Refining a nanobody against an ASCH domain protein

The target is an ASCH domain-containing protein from Methanoregula sp., and the sequence used here may be just one domain of it.

Target sequence: MAPGGGVMLLFKPYHVWPIWMKEKTETRRLWKRQRAILGSRHQAQTKMYSNEYFAKLDIIEIYQQPLGAMTEQDAKAEGGYTLAQYRHVLEEINGTPWDDKQVVFVVRFEKVPFDHYGTVQQPWLTKEGLQLQNLYLNHLDAVRGACSA

Starting nanobody: QVQLVESGGGLVQAGDSLRLSCAASGRTFSDYRFGWFRQALGKEREFVAVISYSGGVKYYTDSVKGRFTISRDNAKNTVYLQMNSLKPEDTAVYYCARDDPNAFGRYDQLSKYAYWGQGTQVTVSS

A model of the two together, with the target as the first chain:
């Protein structure tokens, strides 16, 4: 990690596309201590211990919320989910059952536009970017199937 | 290259209002955060306000909260600073700045901004 620089935020690969498309604008974290800095720009990465990032995110709000206080709009902001779908996704990510009383950090962010940095200004049009779209869509299909069964 | 041109400064009395404008050149105005900074004689340049891409998120230094309002008009490529209830302590050269998307760190650091205007003088007499 670079000293004095931005804190990286780790995401599942299937969350890259919705972050790029601004469908995912917040993330809920089971941190013991706040790890994001309000008003700072952070790297968004899918791999720990890597210099590769897929986006830069400006942190615009941080607060704590019990999971039971989430709304449908909150779930949509997490990546285009319904509440029922997001509950399933979060249980998969954390490996623990949903608990309405569990307090999480909510980190809200704005994606920095790609044409401001890097040599690839529209990464979603590349072969690699379209593979990430498929990953997200397949993830959504799987979540929808799990919640309908 | 982007150019930033501030206007609207002047000499006013304490309690008066002023509106500063920052005209930005270029086609991608709506893709950047913009900030206002100020520099009083003999002091370091300091953060005043910043506005997000959409205009929905705004931050201010404590000494101007409730008195100053930053806004933007993406159709006119212009950022504004409405300054109400002006005090002699607000006397400074005011600079408009455009965020550097490649820089990490907090919005209130000078290093976060890649382009700067020439500044406009605001003088508040008591």
């Amino acid at each position: 990690m670079a000293p004095g620089g931005g804190v990286m935020l780790l995401f599942k690969p299937y969350h890259v596309w919705p972050i790029w498309m601004k469908e995912k604008t917040e993330t809920r974290r089971l941190w013991k201590r706040q790890r994001a800095i309000l008003g700072s720009r952070h790297q968004a990465q899918t791999k720990m211990y890597s210099n590769e990032y897929f986006a830069k995110l400006d942190i615009i709000e941080i607060y704590q919320q019990p999971l039971g206080a989430m709304t449908e709009q909150d779930a949509k902001a997490e990546g285009g989910y319904t509440l029922a779908q997001y509950r399933h996704v979060l249980e998969e990510i954390n490996g623990t059952p949903w608990d309405d009383k569990q307090v999480v950090f909510v980190v809200r962010f704005e994606k920095v536009p790609f044409d401001h940095y890097g040599t690839v200004q529209q990464p979603w049009l590349t072969k690699e970017g379209l593979q990430l779209q498929n990953l997200y869509l397949n993830h959504l299909d799987a979540v929808r199937g799990a919640c309908s069964a | 290259q982007v150019q930033l041109v501030e206007s609207g400064g002047g000499l006013v009395q304490a309690g008066d209002s002023l509106r500063l404008s920052c005209a930005a050149s270029g086609r991608t105005f709506s893709d950047y955060r913009f900030g206002w900074f100020r520099q009083a004689l003999g002091k370091e340049r300091e953060f005043v306000a910043v506005i997000s891409y959409s205009g929905g998120v705004k931050y201010y230094t404590d000494s101007v909260k409730g008195r100053f309002t930053i806004s933007r008009d993406n159709a006119k490529n212009t950022v504004y600073l409405q300054m109400n209830s002006l005090k002699p302590e607000d006397t400074a050269v005011y600079y408009c700045a455009r965020d550097d998307p490649n820089a990490f760190g907090r919005y209130d650091q000078l290093s976060k901004y890649a382009y700067w205007g020439q500044g406009t003088q605001v003088t508040v007499s008591s």

Residues are numbered sequentially along each chain, with no antibody numbering scheme. The site covers the target's strand segments G39 to Q43, K56 to I60 and E110 to K111, along with loop residues such as I37, L38, P113 and F114. It mixes charged side chains with nonpolar patches and accessible backbone. All structures and outcomes here come from computer predictions assessed at the interface, and none is measured.

Each variant is built on the running best, initially the starting nanobody, and compared with it. Changes always refer to nanobody residues.

The first variant carries S52D in CDR2, where the serine only grazes the target's E110. It is far inferior by the score, and no reliable complex is predicted. A likely reason is that aspartate puts a negative charge beside a glutamate, where the two would repel.

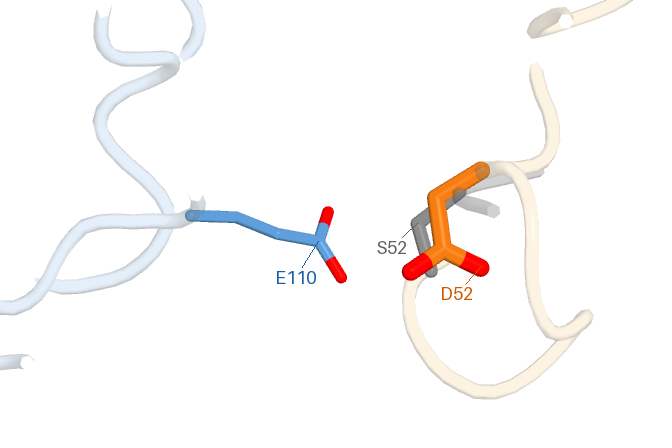
S52D near the target's E110, with the old side chain in gray, the new one in orange and target residues in blue. Dashes in these pictures mark polar contacts in a single prediction; a bond that most other predictions lack is treated as absent in the text.

The next variant combines P101Y, N102G and F104Y in CDR3. P101 rests on the target's H116 and hydrogen-bonds through its backbone to R41 and K56. N102 hydrogen-bonds to the target's K56 and touches Y117, while F104 lies against R41, H42, Q43 and K56. The calculation strongly disfavors the combination and finds no trustworthy binding mode. Losing a rigid proline and gaining a flexible glycine may reshape the loop, but no single change can be blamed.

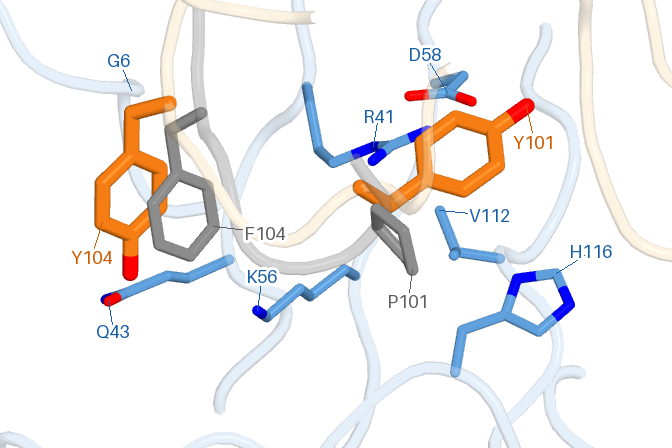
P101Y and F104Y laid onto the earlier design's pose, with target residues including R41, Q43, K56 and H116.

N102D changes that same asparagine alone, with its hydrogen bonds to the target's K56 and its contact with Y117. The modelled interaction gets stronger, and this variant becomes the running best. D102 forms a salt bridge with K56. Aspartate is nearly the same shape as asparagine, so it probably adds charge attraction without asking the loop to move much.

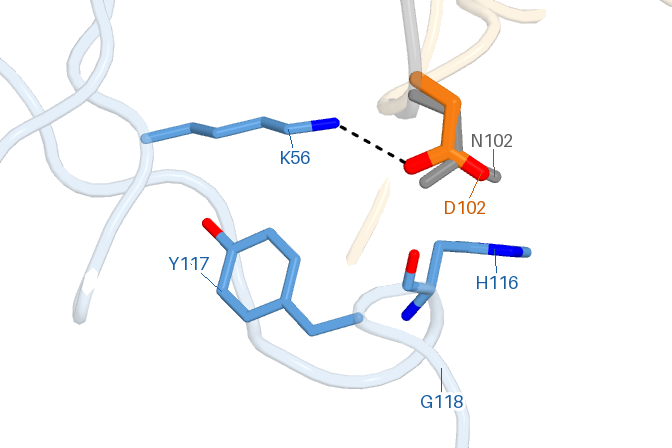
N102D with the target's K56, H116, Y117 and G118.

S54T in CDR2 comes together with R98H and D99I in CDR3. S54 hydrogen-bonds to the target's E110, R98 has no lasting contact with the target, and D99 forms a salt bridge with its R41. By the score the variant is far inferior, with no dependable placement of the nanobody. Isoleucine cannot keep the salt bridge, which is a plausible cost, though the other changes may contribute.

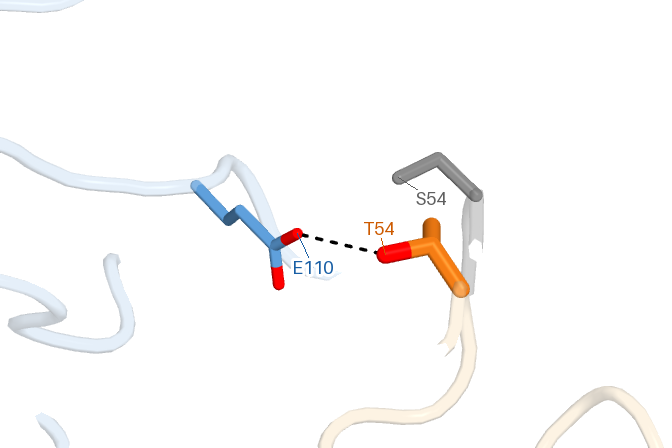
S54T beside the target's E110.

Another variant makes R98K, G105S and R106A, all in CDR3. R98 makes no regular target contact, G105 lies lightly along the target's G39 to R41 strand and G5, and R106 hydrogen-bonds to the backbone of L38. The modelled interaction gets much weaker, and the binding geometry is uncertain. Alanine removes a hydrogen-bonding side chain and serine may crowd the strand, but these effects cannot be separated.

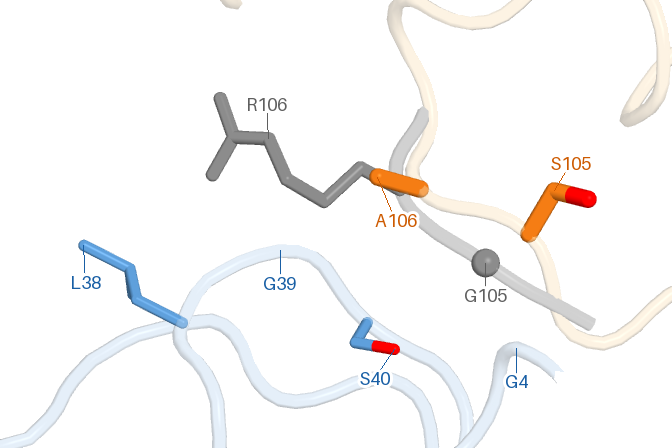
R106A and G105S laid onto the earlier design's pose, with the target's G4, L38, G39 and S40.

Y53F removes just a hydroxyl from CDR2. The tyrosine hydrogen-bonds to the target's R41 and D58, and its ring sits against E110, V112 and P113. This change is heavily disfavored by the calculation, which yields no credible complex. Since phenylalanine keeps the ring, the result suggests that the hydroxyl's hydrogen bonds are central to holding the nanobody in place.

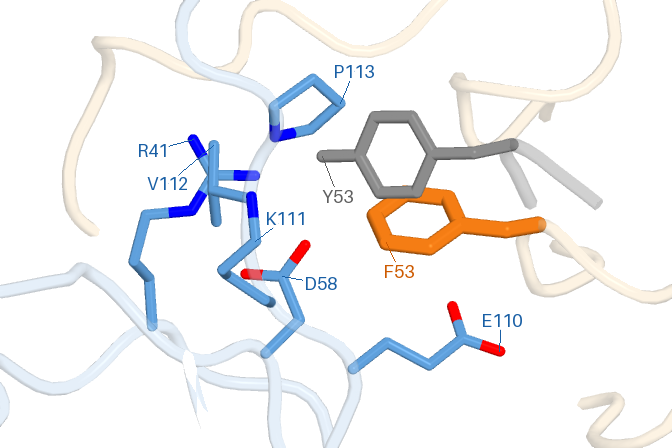
Y53F with the target's R41, D58 and E110 to P113.

R106F puts an aromatic ring in place of the CDR3 arginine that hydrogen-bonds to the backbone of the target's L38. The variant is far inferior by the score and has no well-defined docking position. A phenyl ring cannot donate a hydrogen bond to a backbone carbonyl, and any nonpolar contact it offers seems insufficient to compensate.

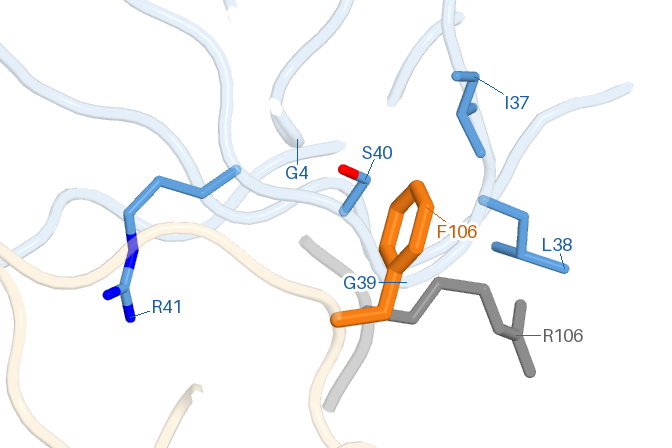
R106F laid onto the earlier design's pose, with target residues including I37 to R41.

With R106V, the arginine bonded to the target's L38 backbone gives way to a small, branched side chain. Here too the modelled interaction gets much weaker, with no reliable arrangement predicted. As both large and small nonpolar residues fare poorly, the likelier problem is the loss of arginine's long reach and charged, hydrogen-bonding tip.

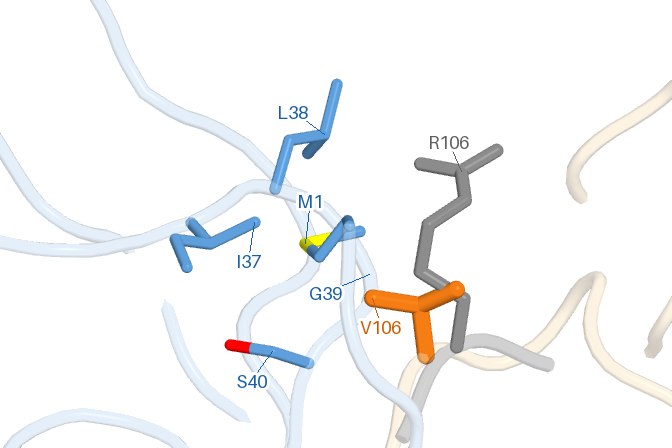
R106V with the target's M1 and I37 to S40.

D102Q replaces the CDR3 aspartate that pairs with the target's K56 by a longer, neutral amide. The calculation disfavors it, so D102 stays. Q102 leans on the target's Y117, and the salt bridge is gone. Both asparagine and glutamine rank below aspartate, which supports the idea that negative charge is what helps here.

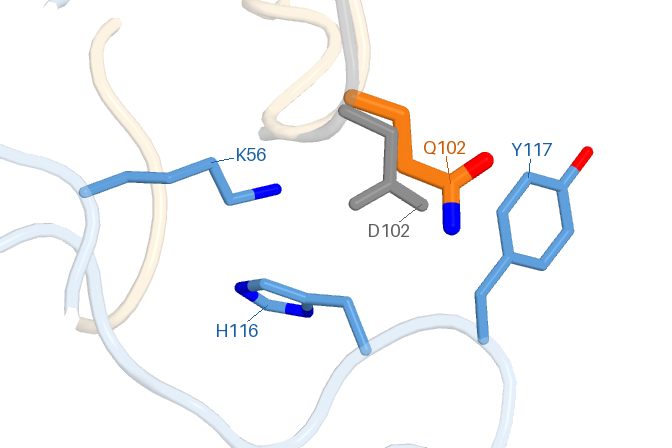
D102Q with the target's K56, H116 and Y117.

T28G, V57Y and D99P alter all three CDRs at once. T28 brushes the target's D115, V57 rests on I60, and D99 has its salt bridge to R41. The result is far inferior by the score, and the complex cannot be modelled with confidence. Proline removes the charge and constrains the CDR3 backbone, while tyrosine may be too large against I60, but neither explanation is isolated.

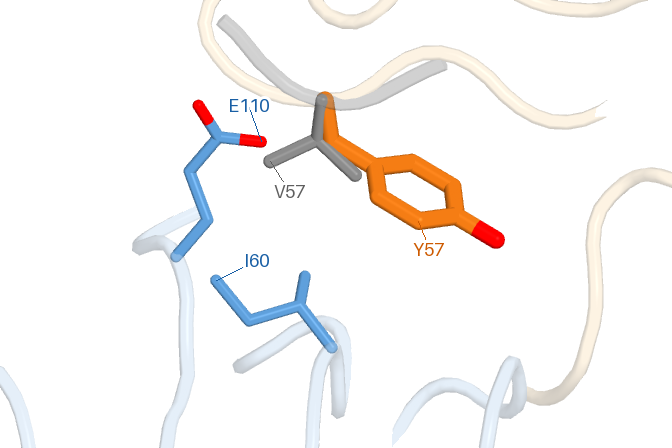
V57Y laid onto the earlier design's pose, with the target's I60 and E110.

The next set is Y53V, R98W and D99Y. Y53 hydrogen-bonds to the target's R41 and D58 and lies against E110, V112 and P113. R98 has no persistent target contact, and D99 pairs with R41. The calculation strongly disfavors this variant and settles on no convincing binding mode. It gives up both side-chain links to R41 and adds bulk at the start of CDR3, so several causes are possible.

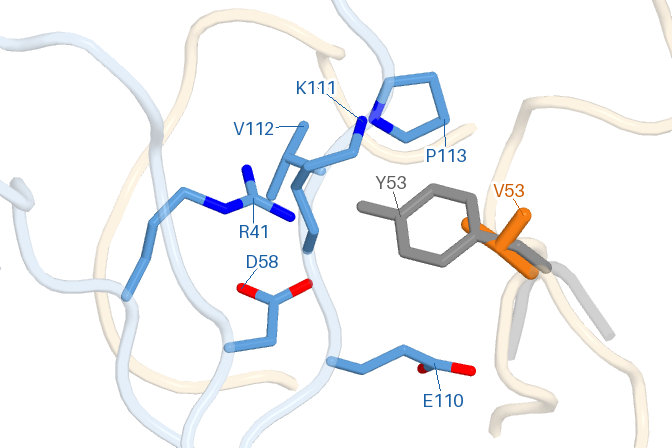
Y53V laid onto the earlier design's pose, with the target's R41, D58 and E110 to P113.

F104L trims a CDR3 phenylalanine that, in the running best, contacts the target's G5, Q43 and K56. This variant is superior by the score and takes over as the running best. L104 fits against the target's R41, Q43 and K56, and contacts shift elsewhere too. The nanobody's D31 and Y32 now touch F114, R106 touches I37, and D31 is no longer close to the like-charged D115. In exchange, Y59 loses its hydrogen bond to the target's I60 backbone, and P101 loses its backbone bond to K56. The smaller side chain may let the whole nanobody settle a little differently.

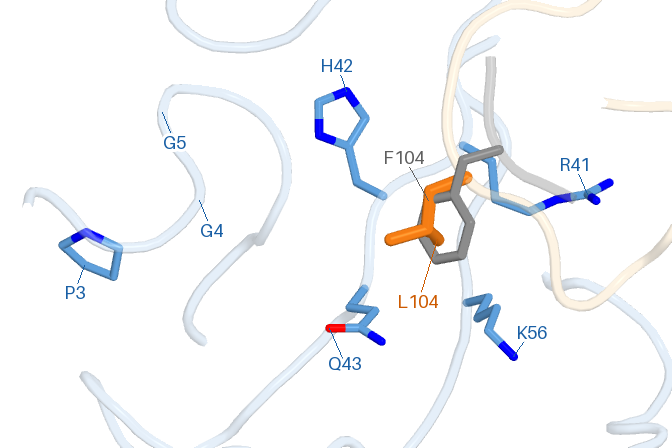
F104L with target residues including G5, R41, H42, Q43 and K56.

R33W in CDR1 is combined with D99Y and A103Y in CDR3. R33 forms a salt bridge with the target's D58, although it also sits near the like-charged R41. D99 pairs with R41, and A103 just skims it. The modelled interaction gets much weaker, leaving no trustworthy complex. Replacing both salt-bridging residues and adding three large rings probably suits this charged patch poorly, though the individual costs are unknown.

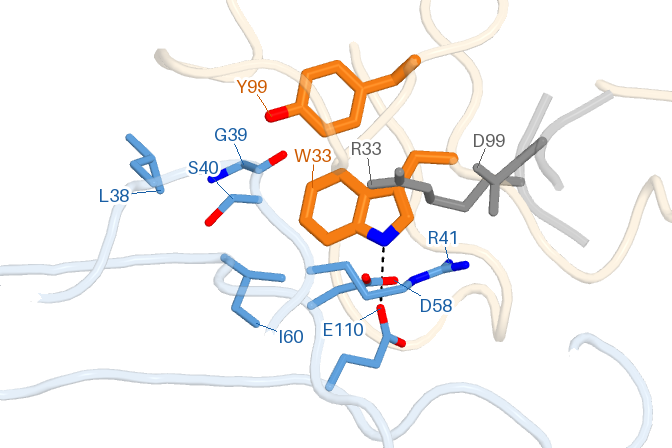
R33W and D99Y with target residues including R41, D58, I60 and E110.

Y53W enlarges the CDR2 residue that hydrogen-bonds to the target's R41 and D58 and lies on E110, V112 and P113. It proves far inferior by the score, without a dependable predicted placement. Tryptophan can donate a hydrogen bond, but from a different position on a bulkier ring. Together with Y53F, this suggests that the site needs a hydroxyl where tyrosine puts it.

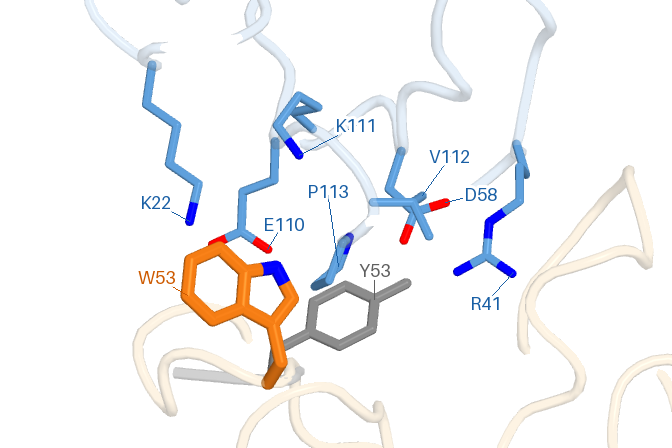
Y53W with target residues including R41, D58, E110, V112 and P113.

T28N and D31S in CDR1 come with S52N in CDR2. T28 has only a glancing contact with the target's F114, D31 lies on P113 and F114, and S52 hardly reaches E110. The calculation favors this variant, making it the running best. N28 touches the target's V120, S31 keeps the contacts with P113 and F114, and N52 hydrogen-bonds to E110. Asparagine can donate to glutamate without the repulsion expected from S52D, and a neutral serine may suit the nonpolar loop. The gain, however, belongs to the three changes together.

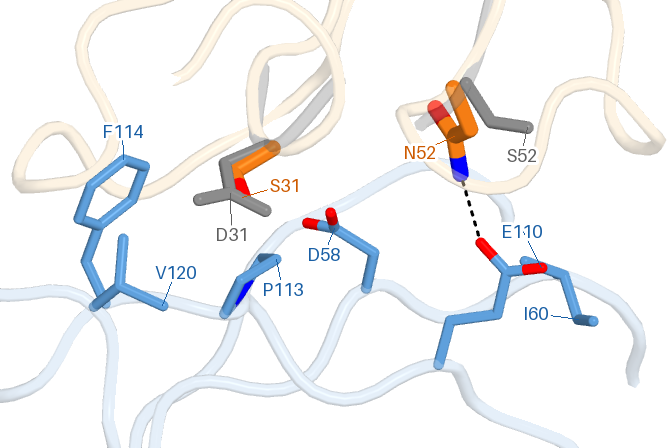
D31S and S52N with target residues including E110, P113, F114 and V120.

The overall best design carries T28N, D31S, S52N, N102D and F104L. It is far superior to the start by the score, although its predicted interface is only moderately confident and whether it really binds is unknown.

Final nanobody: QVQLVESGGGLVQAGDSLRLSCAASGRNFSSYRFGWFRQALGKEREFVAVINYSGGVKYYTDSVKGRFTISRDNAKNTVYLQMNSLKPEDTAVYYCARDDPDALGRYDQLSKYAYWGQGTQVTVSS

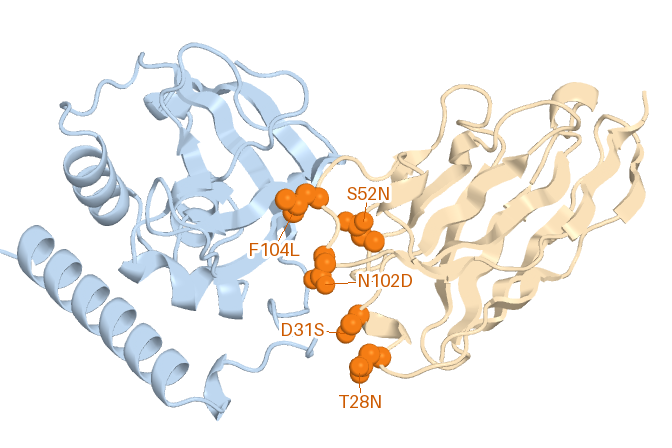
The whole final complex, with the target in pale blue, the nanobody in pale orange and side chains that differ from the start as orange spheres.

For this target, the predictions favor a CDR3 that runs along the G39 to R41 strand, making backbone hydrogen bonds through the nanobody's G105 and Y107, with its charges matched to those nearby. Single changes give the clearest guidance: aspartate at 102 for the target's K56, leucine over phenylalanine at 104, arginine at 106 for the L38 backbone, and tyrosine at 53 to reach D58 while resting on V112 and P113.

With less certainty, because these changes come in groups, the predictions favor keeping the nanobody's D99 for the target's R41 and R33 for D58, placing asparagine at 52 for E110, and using small neutral polar residues at 28 and 31 beside V120, P113 and F114. They argue against a negative charge at 52, a neutral amide at 102, nonpolar residues at 106, other aromatic rings at 53, and trading the salt bridges for nonpolar bulk.